# Reading a nanobody interface on a Roadblock/LAMTOR2 protein

The target is a Roadblock/LAMTOR2 domain-containing protein from Candidatus Thorarchaeota, and the binder is a nanobody, numbered sequentially along its chain. All structures and binding effects here are computed, and none has been tested experimentally.

Target sequence: MDATIDNEWRMLYANNPKIQAFAVLKDGEVIWVTENFHGLVDSASDLAEATTSMREKIEINSVAYKRVASSPETLIATADNNQGHLLMALVEGSIWVVAWATHDSIPELTVLDLSKTAVQLIHRL

Starting nanobody: QVQLQESGGGLVQAGGSLRLSCAASGSDDPIIRSGWYRQAPGKQRELVAAITSGGSTKYANSVKGRFTISRDNAANTVYLQMNSLKPEDTAVYYCNVRLLLPSGRVDKYWGQGTQVTVSS

The predicted pose of the binder on its target:
Amino acid sequence: MDATIDNEWRMLYANNPKIQAFAVLKDGEVIWVTENFHGLVDSASDLAEATTSMREKIEINSVAYKRVASSPETLIATADNNQGHLLMALVEGSIWVVAWATHDSIPELTVLDLSKTAVQLIHRL
Amino acid sequence: QVQLQESGGGLVQAGGSLRLSCAASGSDDPIIRSGWYRQAPGKQRELVAAITSGGSTKYANSVKGRFTISRDNAANTVYLQMNSLKPEDTAVYYCNVRLLLPSGRVDKYWGQGTQVTVSS
């Protein structure tokens, strides 16, 4: 499990280095996280709810992200003041990958890269 | 193996105070979140309070303003100060910690629990 997630994260970062943090949620809890993103554990239940609700704001490490777009399988939220983008993509069931990308990324394109990583994790978690 | 030792529970009259402690041992991995949960007979375990390594806190609505969670980083210990206790606070209180392993995995550990009984 750990080596599988780490390999997919490293490939994602190699393909798109504007994605600088990564985590895996399962059943509304963080099961894997890069060190620079461990503050996500406080927001994990809110993130899980955001995938099925109309929640407009998500707070991580005192940074507020405003929902920009969502679908049954993706979520994009963006912070003010060049504080970046929060991206989510569904793996399967209750399992989501979560990423943070720099403000100069294009979130609609960046979430597609994250979605490819999510597909690679299907049945492997 | 990580071990959690809870202490500070007991019997107290309504309106009284208790201070719970949870000391963690057995791992060098950083604790990124600590919390207190409680479970009354016939009920599901519920979050009471949580604190991150950076000091951010979260409280259940039912305890907000009465309970204070804090952490001693040097002692690897988390505390729950419980003031203005009510009979409905009667429960077994469990310490919970989340560790970040070098691999990126987040592990959860639970203590064995300490009984808090509040008499009317």

The nanobody's CDR3 lies along a target strand, with Gly104 and Val106 forming backbone hydrogen bonds to target Val33 and Ile31. Nearby, its Ser103 and Arg105 engage target Asp2, Leu100 rests against Glu35, and Lys108 pairs with Glu29. Ile32 and Arg33 in CDR1 and Thr52 in CDR2 meet a target helix bearing His38, Val41 and Asp42.

Each variant is built on and compared with the best design so far, called the incumbent.

## Variant 1

What do L100D and R105Q do in CDR3?

Result: The variant is predicted to bind much more weakly, and no reliable pose emerges. Leu100 packs against target Glu35, where aspartate would bring like charges together. Arg105 forms a salt bridge with target Asp2, which neutral glutamine cannot. Either change could be responsible.

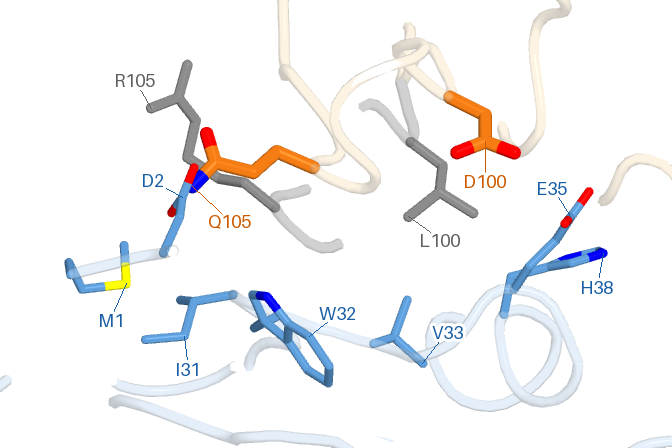
L100D and R105Q are laid onto the earlier pose near target Asp2 and Glu35, with old side chains gray, new ones orange and target residues blue. The close-ups each come from a single predicted structure, whose polar contacts are dashed; some don't hold up in repeat predictions, and the text doesn't count them.

## Variant 2

How does K58N in CDR2 fare with R98I in CDR3?

Result: This pair is predicted to impair binding severely. Lys58 only grazes target Asp42 and Ser45, as Arg98 does Glu29 and Val41. Such light contacts do not explain the loss, and the variant's placement is uncertain.

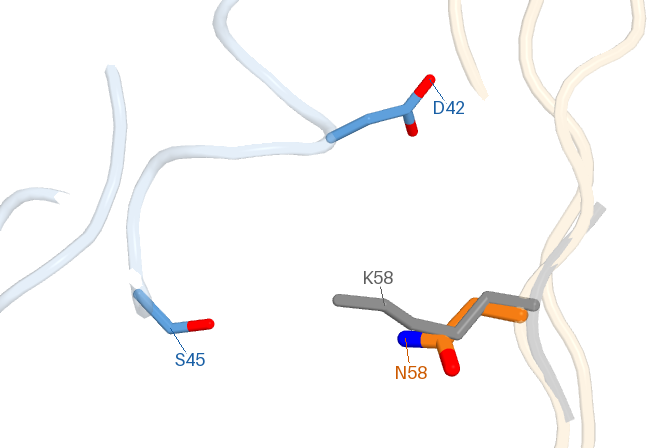
K58N is laid onto the earlier pose beside target Asp42 and Ser45.

## Variant 3

What follows from G54A in CDR2 and R98L in CDR3?

Result: The variant is predicted to bind more tightly and becomes the incumbent. Leu98 packs against target Val41, which arginine only brushed, while position 54 makes no lasting target contact before or after. Matching nonpolar side chains plausibly helps, although the changes are not separated.

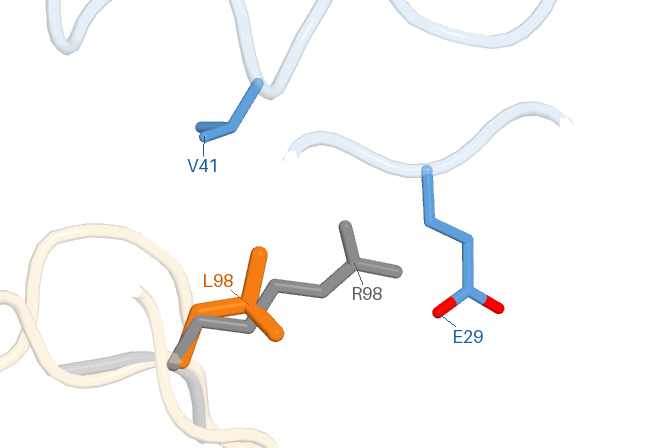
R98L is shown with target Glu29 and Val41.

## Variant 4

What happens with G104Q and V106I in CDR3?

Result: Much weaker binding is predicted, with no dependable pose. Both original residues hydrogen-bond to the target strand through their backbones, and Val106 also packs on target Val30 and Ile31. Added bulk at either position may disturb this close pairing.

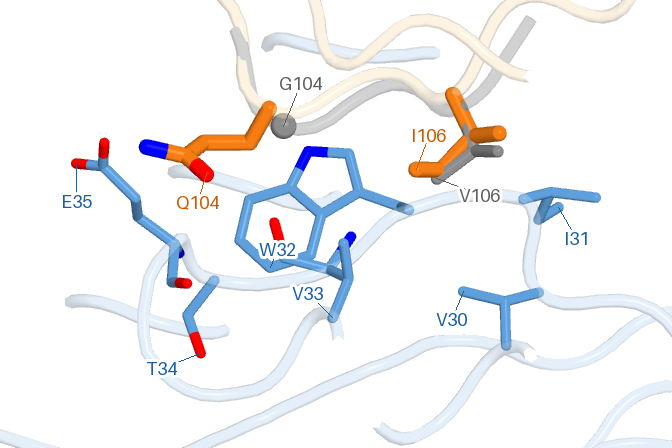
G104Q and V106I are shown along target Val30 to Glu35.

## Variant 5

How do I32P in CDR1 and S103T in CDR3 affect binding?

Result: They are predicted to impair it greatly, leaving the pose unresolved. Ile32 covers target His38 and Val41, and proline would shorten its reach and constrain the loop. Ser103 hydrogen-bonds to target Asp2; threonine keeps a hydroxyl but adds a methyl group, whose separate effect is unknown.

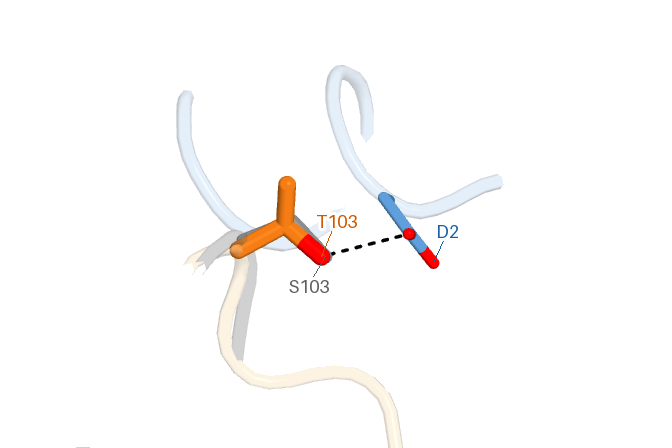
S103T is shown beside target Asp2.

## Variant 6

What comes of T52R in CDR2 with G104I in CDR3?

Result: The nanobody is predicted to bind far more weakly and cannot be placed with confidence. In the incumbent, Thr52 just reaches target Asp42. Arginine could complement that charge but may be too long, while isoleucine could crowd the backbone bond between position 104 and target Val33.

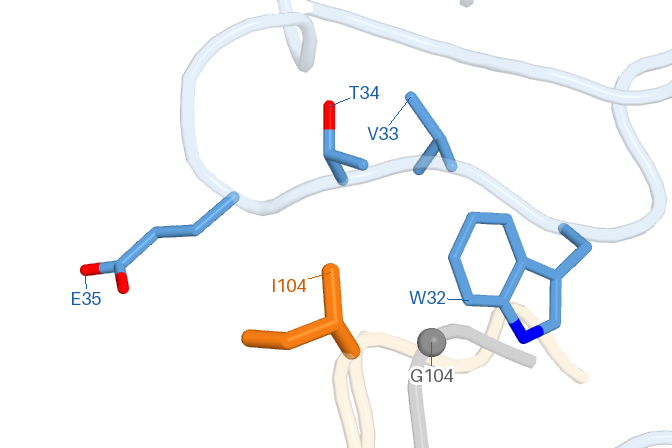
G104I is shown near target Trp32 to Glu35.

## Variant 7

What is the effect of K58H in CDR2 and G104V in CDR3?

Result: A large loss of binding is predicted, without a trustworthy pose. The incumbent's Lys58 hydrogen-bonds to the backbone of target Asp42, which the shorter histidine may not reach. Valine also puts a branched side chain where Gly104 meets target Val33.

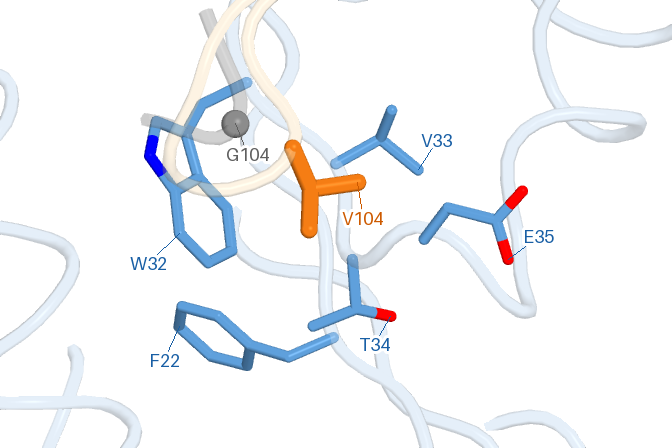
G104V is laid onto the earlier pose near target Phe22 and Trp32 to Glu35.

## Variant 8

How do the CDR3 neighbors G104M and R105H fare?

Result: Together they are predicted to impair binding sharply, and no clear pose is found. Methionine is flexible but still adds bulk where Gly104 pairs with target Val33. Histidine, short and mostly neutral, is unlikely to reproduce Arg105's salt bridge with target Asp2.

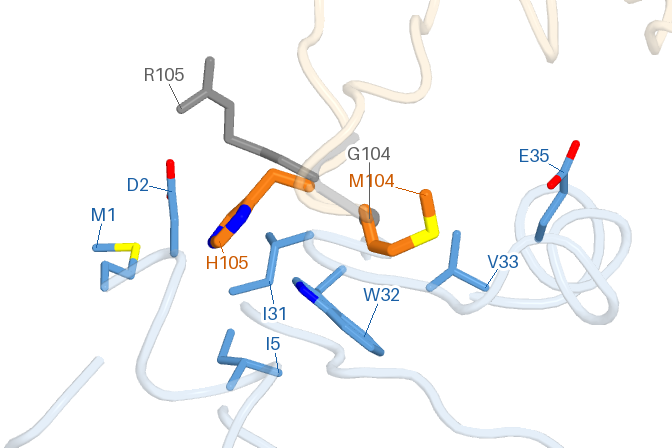
G104M and R105H are shown with target residues including Asp2, Trp32 and Val33.

## Variant 9

What do S103M and R105I do in CDR3?

Result: This variant is predicted to bind much more weakly, its position uncertain. Ser103 and Arg105 give target Asp2 a hydrogen bond and a salt bridge. Nonpolar replacements can supply neither, probably leaving that carboxylate poorly matched.

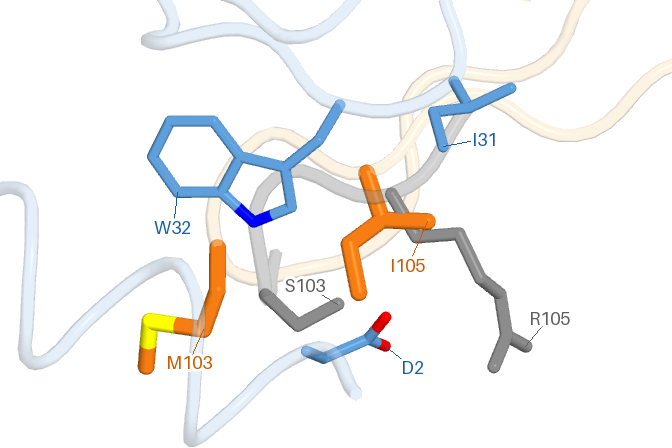
S103M and R105I are laid onto the earlier pose near target Asp2, Ile31 and Trp32.

## Variant 10

What does I32P do alone in CDR1?

Result: The change is predicted to impair binding heavily. Pro32 gives up isoleucine's packing on target His38 and Val41 and only skims Asp42. Binder Thr52 and Leu100 gain packing on Asp42 and His38, respectively, but apparently cannot compensate. Proline could therefore suffice to explain variant 5.

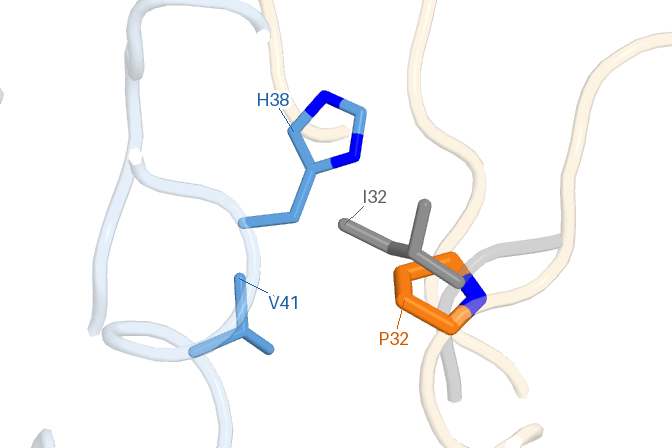
I32P is shown with target His38 and Val41.

## Variant 11

How does I32L in CDR1 compare with the incumbent?

Result: It is predicted to bind far more weakly. Leu32 keeps target His38 but loses Val41. Although binder Thr52 gains packing on Asp42, Leu98 also leaves Val41 and Arg105 loses its salt bridge with Asp2. Leucine and isoleucine are isomers, so shape seems to matter here.

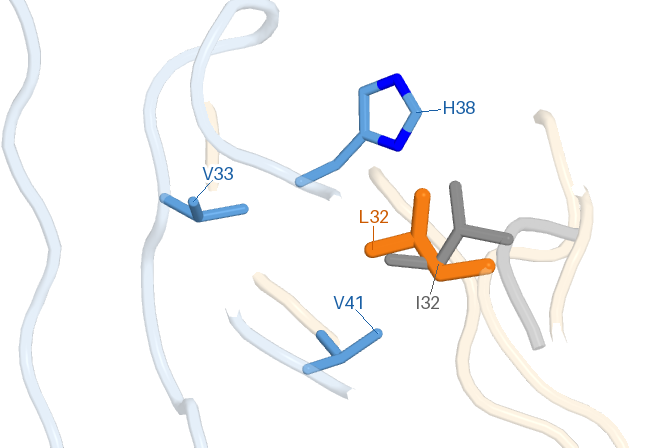
I32L is shown among target Val33, His38 and Val41.

## Variant 12

What follows from S103G and G104A in CDR3?

Result: Binding is predicted to weaken greatly, and the pose is undetermined. Glycine at 103 removes the hydroxyl that bonds to target Asp2. Alanine at 104 adds only a methyl group, but even that may hinder a backbone conformation needed to meet target Val33.

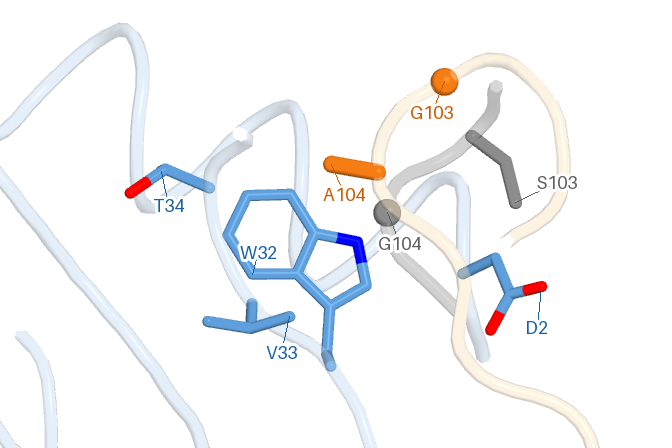
S103G and G104A are shown near target Asp2 and Trp32 to Thr34.

## Variant 13

How does S53D in CDR2 combine with L98V in CDR3?

Result: Predicted binding is essentially unchanged, so the incumbent stays. Asp53 hydrogen-bonds to and packs against target His38, which serine hardly reached, while the shorter Val98 loses target Val41. Binder Lys58, Leu100 and Val106 gain packing on target Asp42, His38 and Trp32, respectively. Gains and losses may cancel.

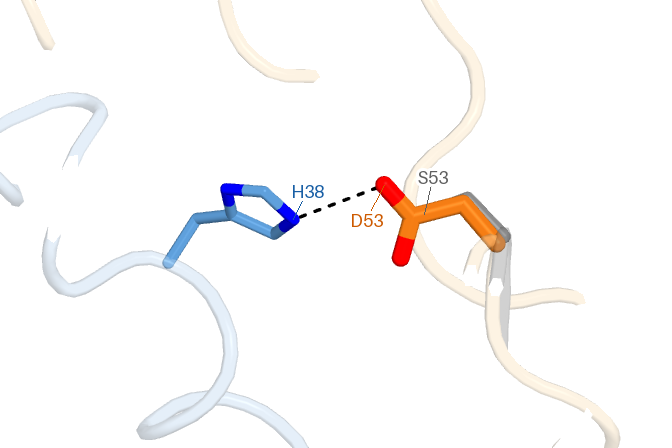
S53D is shown beside target His38.

## Variant 14

What happens with I32V and R33M in CDR1?

Result: The pair is predicted to impair binding severely, with no convincing pose. Valine trims the side chain covering target His38 and Val41. Methionine might preserve Arg33's packing on Val41, but not its salt bridge with target Asp42.

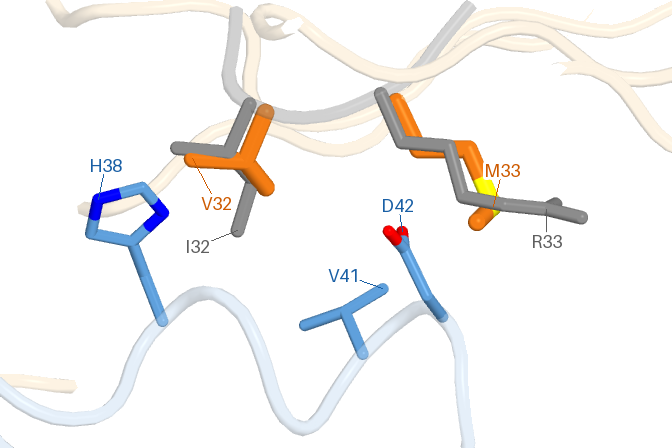
I32V and R33M are shown with target His38, Val41 and Asp42.

## Variant 15

What does S53D do alone in CDR2?

Result: It is predicted to improve binding, and this variant becomes the incumbent. The carboxylate suits target His38, a hydrogen-bond donor, and turns serine's glancing contact into bonding and packing. Binder Thr52 and Lys58 also gain packing on Asp42, and Leu100 on His38. Variant 13 differs only by Val98, suggesting that losing leucine's reach to Val41 offsets the benefit there.

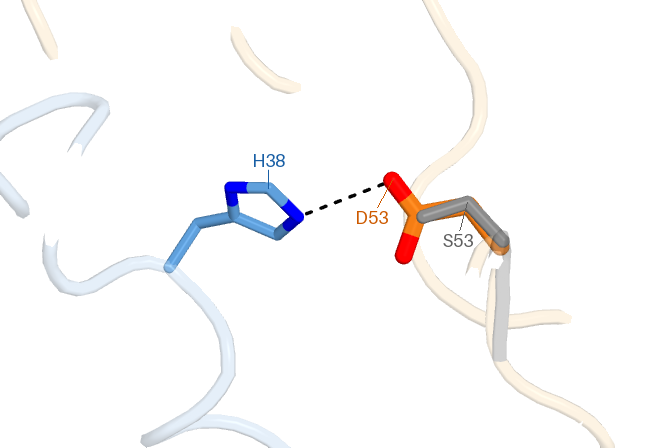
S53D is shown with target His38.

## Variant 16

What is the effect of L101A and D107N in CDR3?

Result: The variant is predicted to bind more tightly and replaces the incumbent. Neither position holds a steady target contact before or after, so contacts do not explain the gain. Removing a negative charge might suit this acidic surface, but that is conjecture.

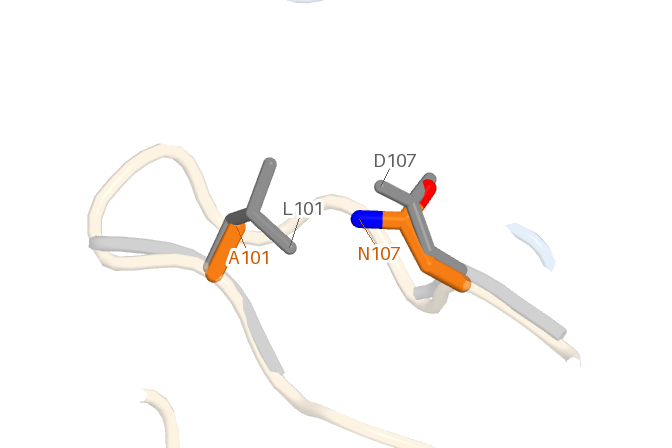
L101A and D107N are shown with no target residue close enough to draw.

## The resulting design

The best design is variant 16, which carries S53D, G54A, R98L, L101A and D107N. It has a confidently modeled interface and is predicted to bind much more tightly than the starting nanobody.

Final nanobody: QVQLQESGGGLVQAGGSLRLSCAASGSDDPIIRSGWYRQAPGKQRELVAAITDAGSTKYANSVKGRFTISRDNAANTVYLQMNSLKPEDTAVYYCNVLLLAPSGRVNKYWGQGTQVTVSS

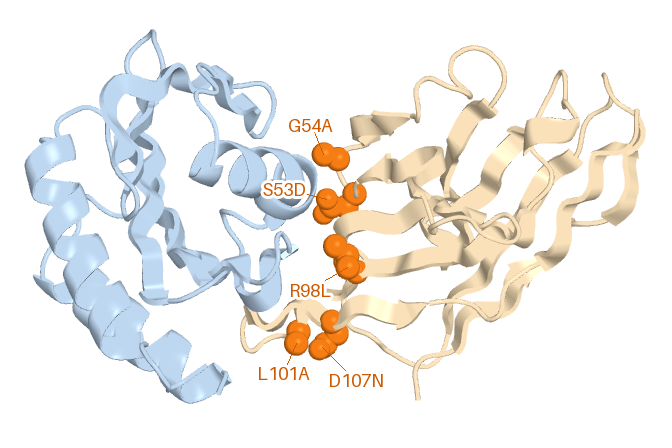
The final complex shows the target in pale blue, the binder in pale orange and side chains that differ from the start as orange spheres.

## What this target wants

At the target helix, the predictions favor binder Ile32 over His38 and Val41, Asp53 as a hydrogen-bond partner for His38, and leucine at 98, long enough to reach Val41. Leu100 adds packing on Glu35 and His38. Leucine or proline at 32 and valine at 98 are best avoided.

Along the target strand, they favor keeping Gly104 and Val106 for backbone pairing. Every replacement of Gly104 accompanies much weaker predicted binding, though always alongside another change.

The target's acidic residues appear to want positive or hydrogen-bonding partners: Ser103 and Arg105 for Asp2, Arg33 and Lys58 for Asp42, and Lys108 for Glu29. This advice rests on modeled contacts and, except for the unvaried Lys108, on paired changes. Within those limits, the predictions favor keeping these partners and avoiding nonpolar replacements.